Biochemist: The target is a PepSY domain-containing protein from Sphingomonas. The site spans a sheet rich in acidic residues and a neighbouring helical stretch.

The target sequence is: MACALLIPAAAHAADRLVGLTAAIITAERQMAGRAIDGELETRSGKLVYEIELVRTDTLHQILIDARTGQIIAVSRPRLLGIYRRWLDGGRMKQAARVRPLGPMLQQVERQPGRVVHDATLKVDDGRPIYEVEVETPTGVVEVTFDALTGQRLTVALDDDDD

The starting minibinder, 85 residues long, is: MSAEEIVDEALRSLKRELRRRDLDVDFIKEELLKALGDSEEIKEIFERLKGKLAGLDIDDRRNRKEMYEIAKEAFEEIKEVVRRR

Computed backbone of the complex, before any changes:
Amino acid sequence: MACALLIPAAAHAADRLVGLTAAIITAERQMAGRAIDGELETRSGKLVYEIELVRTDTLHQILIDARTGQIIAVSRPRLLGIYRRWLDGGRMKQAARVRPLGPMLQQVERQPGRVVHDATLKVDDGRPIYEVEVETPTGVVEVTFDALTGQRLTVALDDDDD
Amino acid sequence: MSAEEIVDEALRSLKRELRRRDLDVDFIKEELLKALGDSEEIKEIFERLKGKLAGLDIDDRRNRKEMYEIAKEAFEEIKEVVRRR
């Protein structure tokens, strides 16, 4: 009795990216922290999610393999002048107070055809705001949220910058 | 942390500054040289980078994408310098 015909044809799933939202959720759970920036990048020919996360007042840089969803590196920044300038305006202080980024990005992606490409925490006049770049069927939009309440604030079509 | 990882850290900062439309290439160069050590080759790469970015409009989204691609090429050259050490 031969069962060779029962081999599943699921081999193509390995060519897909897990998605920035999933990568951020993984990073936040694994580190027990708050992601404050995330995006897809190419690093040495490899597709990775680059995530910056605050845990106990310390900034961590996390690389996640975009195909496997596995954390491949966790490091602390070495260019301290650059990171001080990046964290100016209170991002580090606000990170302990904001809603987790990962679950909010899941909400964004509940609408069909939406894919999150980029997310960052900013502080605007002391107000923590998540800025999210979202691909939609009709173009790329930038959506902002109050990071304390999760309330959507703005939707802007990024094509207007052309 | 390897020297190449430090170079990648600097490139990420450049991308953030482009998104904010507030790019300071000389600041990034000086921070990188502090971490890697002084290098005439790296200074020359940064001068060429500044020349290639001249004339591009940081307020234009497509120009910002082109500026980032130009910067990625320059930062690969910087990685080659550090590999030779």
């Amino acid at each position: 009795m031969a069962c060779a015909l029962l081999i599943p044809a699921a081999a193509h799933a390995a060519d897909r990216l897990v998605g920035l939202t999933a990568a951020i959720i993984t990073a936040e759970r694994q580190m027990a922290g708050r992601a404050i920036d995330g995006e897809l990048e190419t690093r040495s020919g490899k597709l990775v999610y680059e995530i910056e996360l605050v845990r106990t007042d310390t900034l961590h840089q996390i690389l996640i393999d975009a195909r496997t969803g596995q954390i491949i590196a966790v490091s602390r920044p070495r260019l301290l002048g650059i990171y001080r300038r990046w964290l100016d305006g209170g991002r580090m202080k606000q990170a302990a107070r904001v809603r987790p980024l990962g679950p909010m990005l899941q909400q964004v992606e509940r609408q069909p055809g939406r894919v999150v490409h980029d997310a960052t925490l900013k502080v605007d006049d002391g107000r923590p705001i998540y800025e999210v770049e979202v691909e939609t069927p009709t173009g790329v939009v930038e959506v902002t949220f109050d990071a304390l309440t999760g309330q959507r604030l703005t939707v802007a079509l990024d094509d207007d910058d052309d | 942390m390897s020297a190449e990882e430090i170079v990648d850290e600097a490139l990420r900062s450049l991308k953030r500054e482009l998104r904010r439309r507030d790019l300071d290439v000389d600041f990034i160069k000086e921070e990188l040289l502090k971490a890697l050590g002084d290098s005439e080759e790296i200074k020359e790469i940064f001068e060429r980078l500044k020349g290639k970015l001249a004339g591009l409009d940081i307020d234009d989204r497509r120009n910002r994408k082109e500026m980032y691609e130009i910067a990625k090429e320059a930062f690969e050259e910087i990685k080659e310098v550090v590999r030779r050490r």

Structural biologist: Every structure and every effect on binding here is computed, not measured.

Biochemist: Take L32W+R64Y. The binder's Leu32 grazes target Leu79, and its Arg64 forms a salt bridge with target Asp161. Tell me plainly whether this helps or harms binding.

Structural biologist: It harms predicted binding severely, and no reliable pose emerges. Losing the salt bridge or fitting in a bulky tryptophan could be responsible.

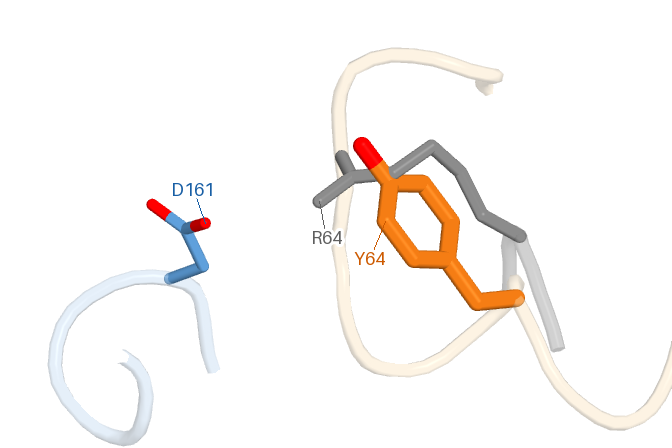
R64Y near target Asp161, overlaid on the earlier pose, with the old side chain gray, the new one orange and the target blue. Each close-up shows one of several predicted models, with close polar atoms joined by dashes; the discussion ignores those that don't recur across predictions.

Biochemist: In binder helix 1, Asp8 brushes target Arg43. Glu9 lies against target Pro77, Arg78, Leu79 and Tyr83, hydrogen-bonding to the backbone of Arg78 and Leu79. Is the binder improved by D8E+E9K?

Structural biologist: It appears not; predicted binding is far worse, and the placement is uncertain. I suspect the charge reversal beside target Arg78 more than the conservative D8E.

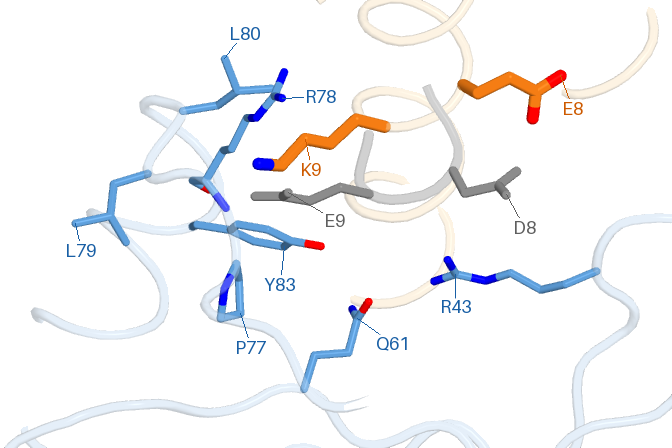
D8E+E9K with target Arg43, Arg78, Leu79 and Tyr83.

Biochemist: The binder's Ile6 rests on target Arg78 and Leu79, while its Arg12 pairs with target Glu50 near Arg43. Does I6V+R12N weaken or strengthen the association?

Structural biologist: It weakens it in the model, leaving no dependable pose. Both side chains shorten, perhaps sacrificing packing and a salt bridge together.

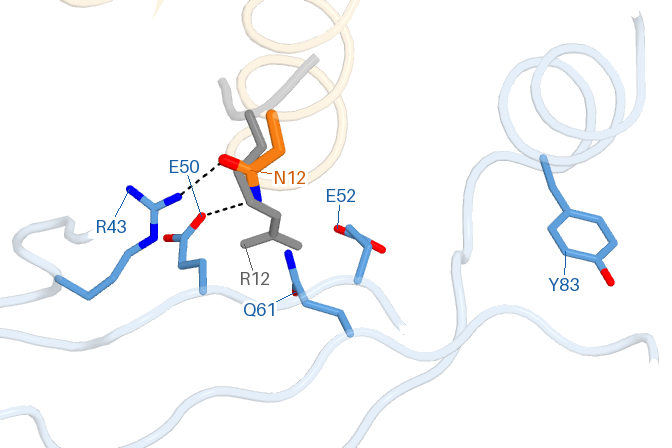
R12N with target Arg43, Glu50 and Glu52.

Biochemist: Binder Arg16 pairs with target Glu52 and touches Trp86. Binder Glu31, in helix 2, meets target Gly81 and Ile82, hydrogen-bonding to the glycine backbone. Is R16K+E31R favourable or unfavourable?

Structural biologist: Unfavourable, by prediction. The lysine reaches target Asp37, Glu39, Glu50 and Glu52, but the backbone hydrogen bond disappears and binder Arg12 lets go of target Glu50. Those losses may outweigh the new salt bridges.

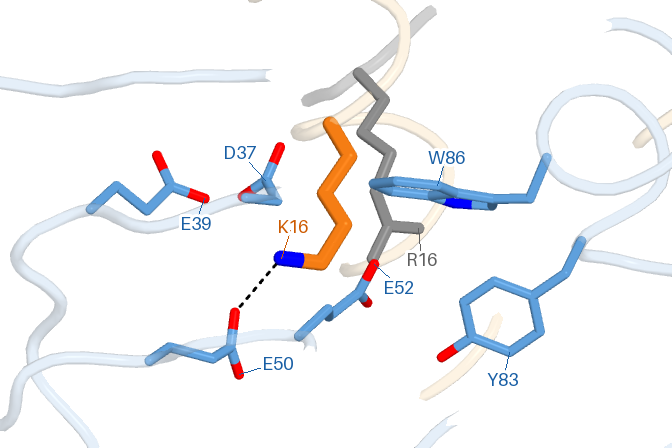
R16K with target Asp37, Glu39, Glu50 and Glu52.

Biochemist: Binder Asp60, in a loop, has no lasting target contact, and Arg61 in helix 4 only skims target Val140, Asp158 and Asp161. Rate D60N+R61Q: helps, hurts or neutral?

Structural biologist: Neutral, as modelled. The glutamine lies against target Asp159 and Asp160 without evident benefit, so the starting design remains the template, the best so far on which each mutant is built.

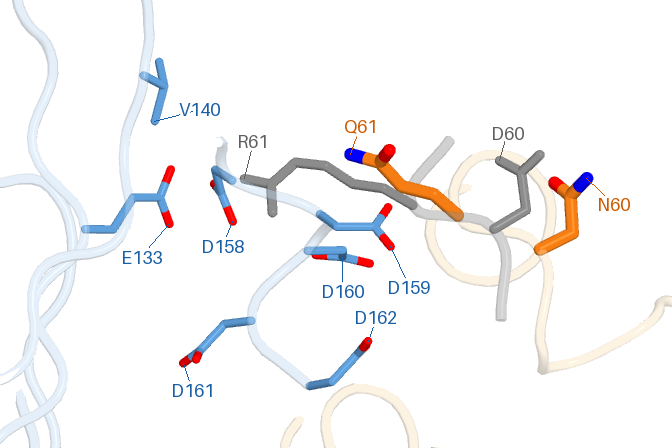
D60N+R61Q with target Val140 and Asp158 through Asp162.

Biochemist: The binder's loop residue Asp24 pairs with target Arg85, and its Phe27, in helix 2, covers target Gly81, Ile82 and Arg85. Does D24S+F27D help or harm?

Structural biologist: Neither, really, in the prediction. Binder Asp27 takes over the salt bridge to target Arg85, which the new serine scarcely reaches. Gains and losses may cancel.

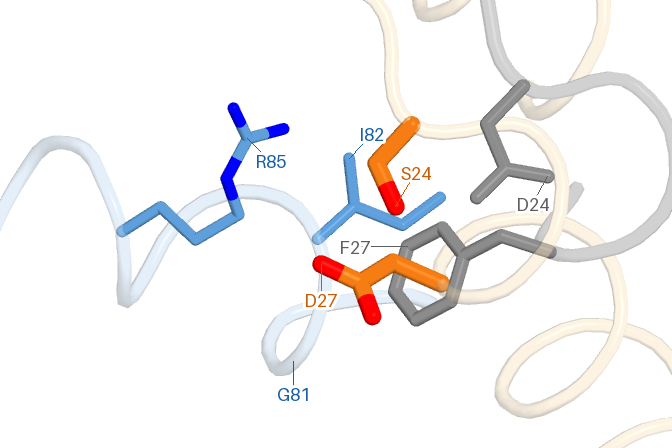
D24S+F27D with target Gly81, Ile82 and Arg85.

Biochemist: Binder Arg19, in helix 1, bridges target Asp37, Glu39 and Asp118, and binder Phe27 still sits on the target helix. Does R19L+F27R improve things?

Structural biologist: Apparently not; computed binding falls sharply, with no trustworthy pose. Leucine cannot pair with those acids, and the new arginine may be repelled by target Arg85.

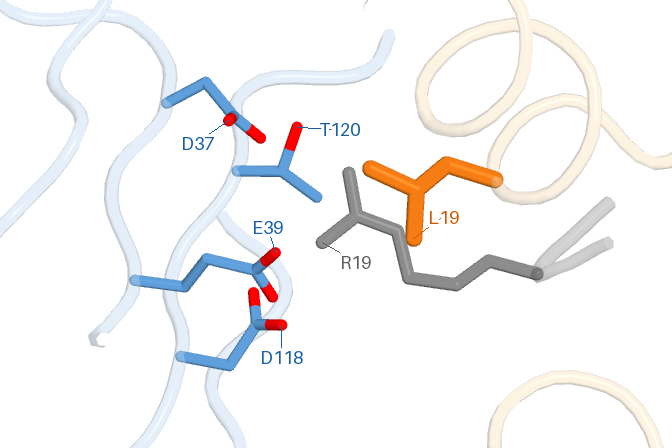
R19L with target Asp37, Glu39, Asp118 and Thr120.

Biochemist: Binder Ser13, in helix 1, touches target Ile82, as binder Phe27 does. Does S13A+F27D weaken or strengthen the association?

Structural biologist: It strengthens the predicted association and becomes the template. The pose shifts: the alanine nestles against target Ile82 and Tyr83, and the aspartate pairs with target Arg84. Binder Arg19 gains a hydrogen bond to target Thr120, and binder Arg20 a salt bridge to target Glu52. Alanine plausibly suits that nonpolar patch better than serine, though neither substitution is tested alone.

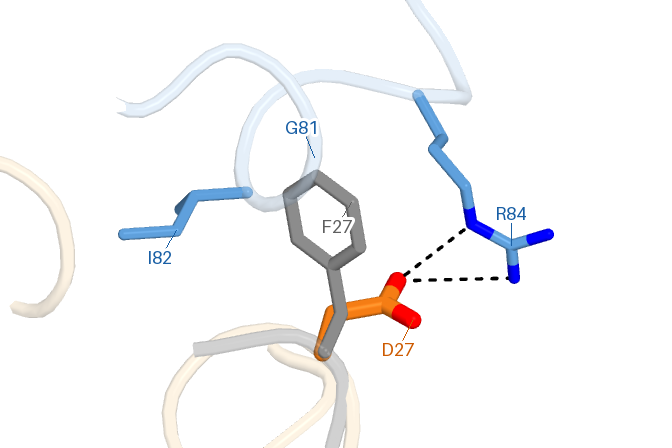
F27D with target Gly81, Ile82 and Arg84, the old binder overlaid on the new pose.

Biochemist: Binder Arg16 now pairs with target Glu50 and lies along Glu52, while binder Arg62 grazes target Asp160. Is R16G+R62K favourable or unfavourable?

Structural biologist: Strongly unfavourable in the model. The lysine keeps that faint contact, but the glycine merely brushes target Asp37 and Trp86. It removes a charge from the acidic sheet and probably loosens helix 1.

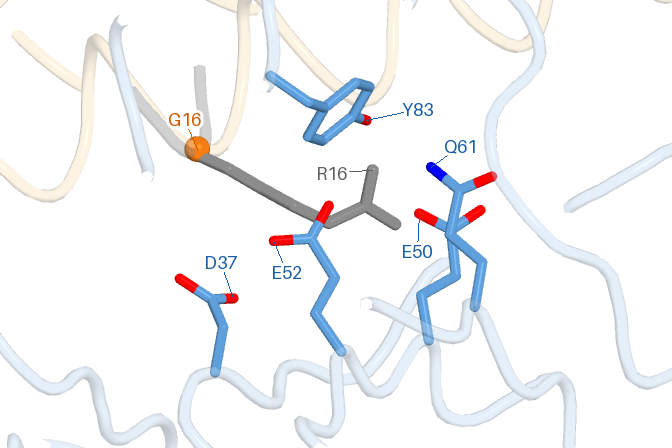
R16G with target Asp37, Glu50 and Glu52.

Biochemist: The binder's loop residue Arg21 pairs with target Glu131 beside Lys122. Its Arg61 now bridges target Glu142 and Asp158. How would you rate R21K+R61E?

Structural biologist: It hurts predicted binding badly. The lysine holds no steady contact, and the glutamate only rests against target Asp160. The lost salt bridges and an acid placed among acids are likely causes.

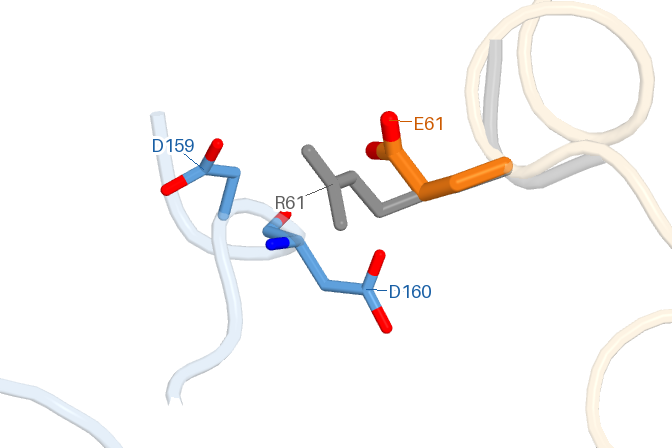
R61E with target Asp159 and Asp160, the old binder overlaid on the new pose.

Biochemist: Binder Glu17, in helix 1, lies against target Tyr83, and binder Arg62 hardly reaches target Asp160. Tell me whether E17M+R62E helps or harms.

Structural biologist: It helps, by prediction, and becomes the template. The methionine contacts target Tyr83 and Trp86, binder Asp22 also settles against that tryptophan, and binder Glu62 has no stable partner. A flexible nonpolar chain probably suits those rings, although R62E may contribute.

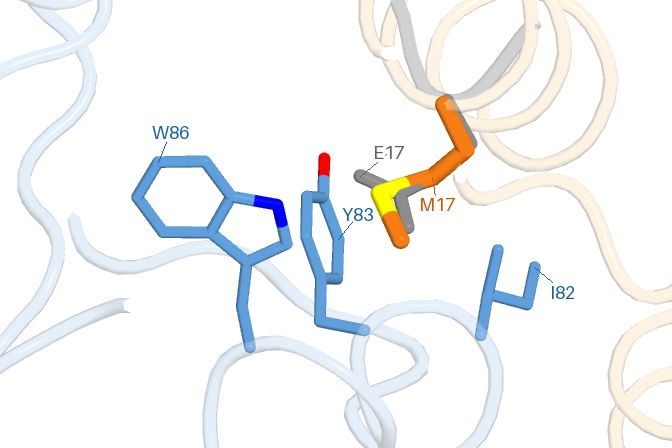
E17M with target Ile82, Tyr83 and Trp86.

Biochemist: With binder Met17 on those rings and binder Ile6 on target Leu79, is I6M+M17A an improvement?

Structural biologist: It appears not; modelled binding is much worse. The alanine loses contact with the target, and the new methionine only skims target Arg78 and Leu79. Poorer packing at both places is the likely cost.

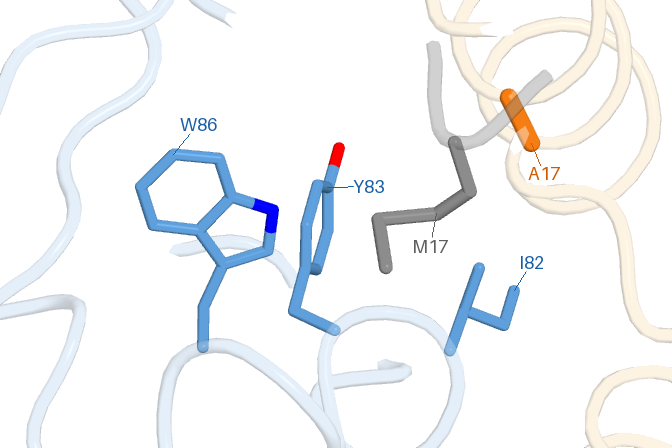
M17A with target Ile82, Tyr83 and Trp86.

Biochemist: Neither Glu4 in binder helix 1 nor Asn63 in helix 4 touches the target consistently. Does E4S+N63G weaken or strengthen the association?

Structural biologist: It does neither in the prediction. The replacements also stay clear of the target, which probably explains it.

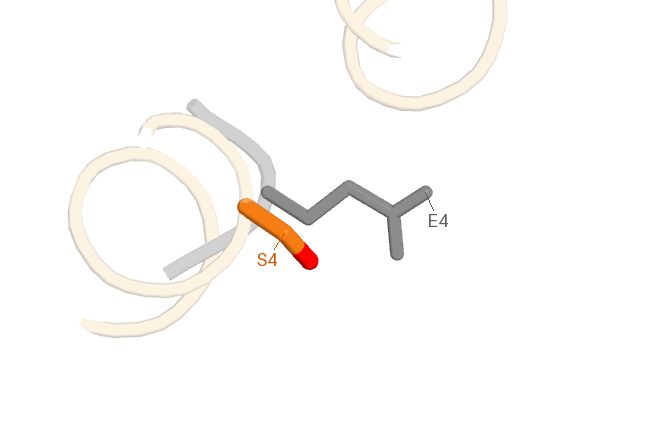
E4S, with no target residue close enough to draw.

Biochemist: Binder Ala13 sits on target Ile82 and Tyr83, and binder Asp27 pairs with target Arg84. Is A13P+D27K favourable or unfavourable?

Structural biologist: Very unfavourable, as computed. The pose moves, the proline keeps only target Ile82, and the salt bridge to Arg84 is gone. Proline probably distorts helix 1, while lysine brings positive charge toward the target's arginines.

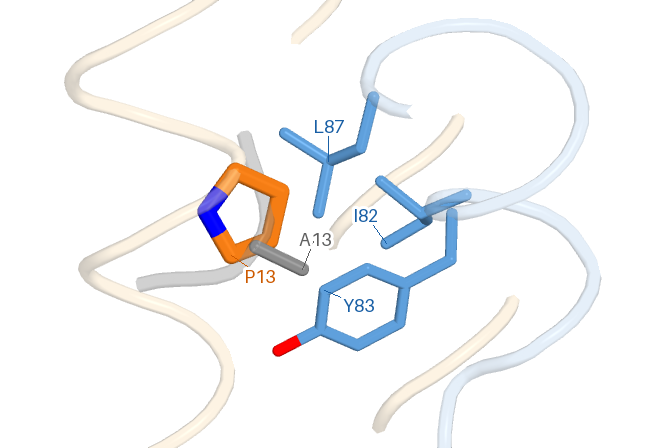
A13P with target Ile82, Tyr83 and Leu87.

Biochemist: That same Ala13 shares target Tyr83 with binder Met17, which also meets target Trp86. Rate A13D+M17F.

Structural biologist: It hurts predicted binding. Yet the aspartate hydrogen-bonds to target Tyr83 and the phenylalanine touches target Ile82, Tyr83 and Trp86, so local contacts don't explain it. Burying a charge may be costly, and binder Arg19 loses its hydrogen bond to the backbone of target Ala119.

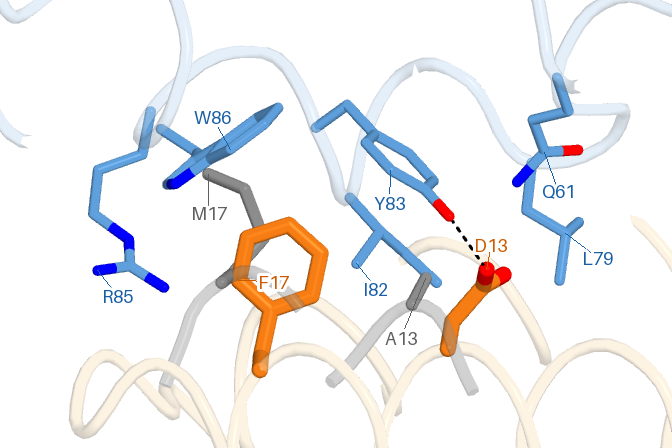
A13D+M17F with target Ile82, Tyr83 and Trp86.

Biochemist: Binder Glu9 now pairs with target Arg78 and touches Leu79, while binder Ile28, in helix 2, rests on target Ile82. Does E9R+I28R help or harm?

Structural biologist: It greatly harms modelled binding, and no convincing pose remains. One arginine would face a like charge and the other a nonpolar surface; either could be the trouble.

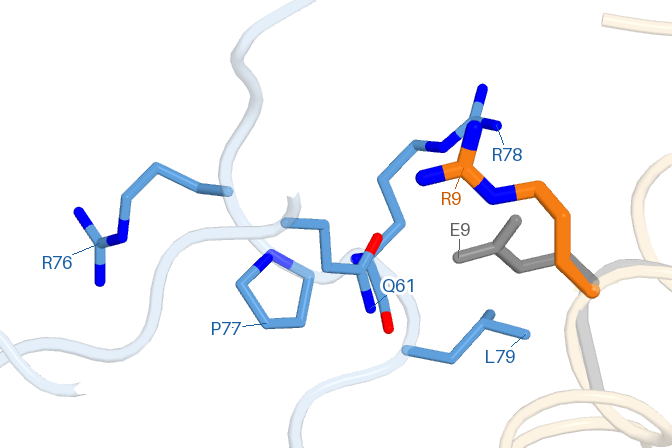
E9R with target Arg76, Arg78 and Leu79, overlaid on the earlier pose.

Biochemist: Val25 in binder helix 2 and Phe75 in helix 4 make no persistent target contact. Is the binder improved by V25I+F75M?

Structural biologist: It appears so in the prediction, and this mutant becomes the template. Neither new residue engages the target, so contacts offer no explanation. Altered packing within the binder is one possibility.

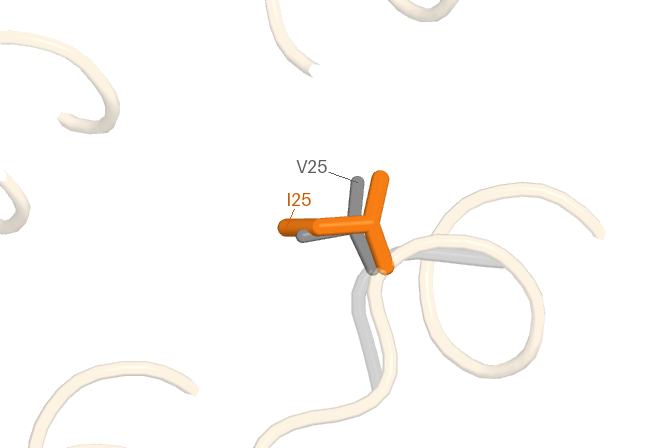
V25I, with no target residue close enough to draw.

Biochemist: Binder Arg19 bridges target Asp37, Glu39 and Asp118 and hydrogen-bonds to Thr120 and the Ala119 backbone. Binder Glu31 touches target Leu79 and Ile82 and bonds to the Gly81 backbone. Does R19G+E31G weaken or strengthen the association?

Structural biologist: It weakens the predicted association drastically, and the binder cannot be placed with confidence. Glycines remove both sets of side-chain interactions and may destabilise both helices.

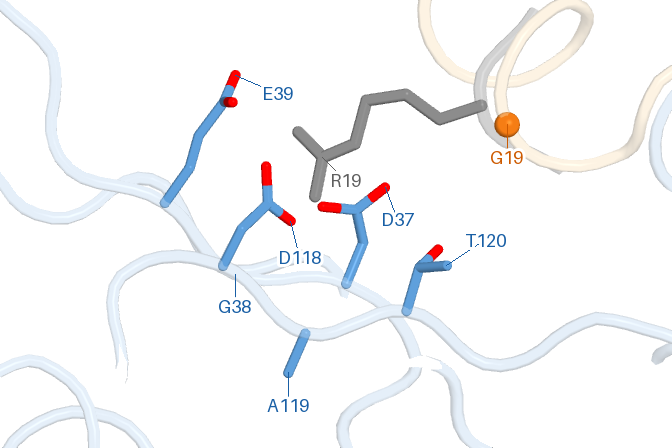
R19G with target Asp37, Glu39, Asp118, Ala119 and Thr120.

Biochemist: Which design is best overall?

Structural biologist: The one carrying S13A+E17M+V25I+F27D+R62E+F75M. Its predicted binding is far better than the starting design's, and its interface is modelled with confidence.

Its sequence is: MSAEEIVDEALRALKRMLRRRDLDIDDIKEELLKALGDSEEIKEIFERLKGKLAGLDIDDRENRKEMYEIAKEAMEEIKEVVRRR

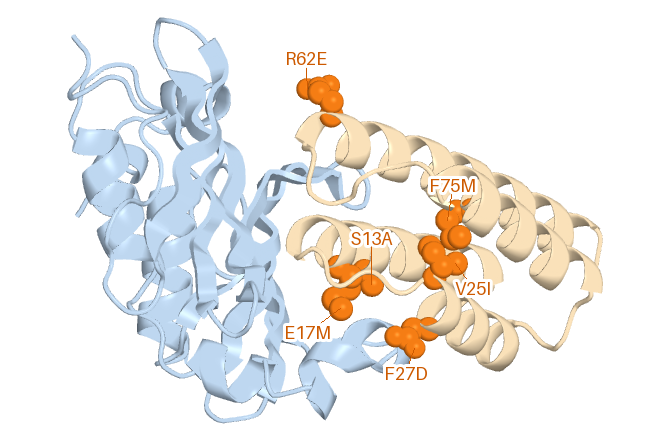
The whole final complex, with the target pale blue, the binder pale orange and side chains that differ from the start as orange spheres.

Biochemist: So what does this target want from a binder?

Structural biologist: The substitutions come in pairs, so individual preferences are inferences. The predictions favour positive side chains facing the target's acidic sheet: binder Arg16 at target Asp37, Glu50 and Glu52, and binder Arg19 at target Asp37, Glu39 and Asp118. The binder's Lys15, Arg20, Arg21, Arg61 and Arg64 add further salt bridges.

Against target Leu79, Ile82, Tyr83 and Trp86, they favour nonpolar binder residues of fitting size: a small alanine at 13, a flexible methionine at 17, and isoleucines at 6 and 28. Around that patch they favour acids, with binder Glu9 by the target's Arg78 loop, binder Asp24 and Asp27 at the target helix's arginines, and binder Glu31 at the backbone of target Gly81.

They disfavour stripping the arginines from helix 1, putting glycine or proline at helical contact positions, burying charge at binder positions 13 or 28, and placing positive side chains at 9, 27 or 31.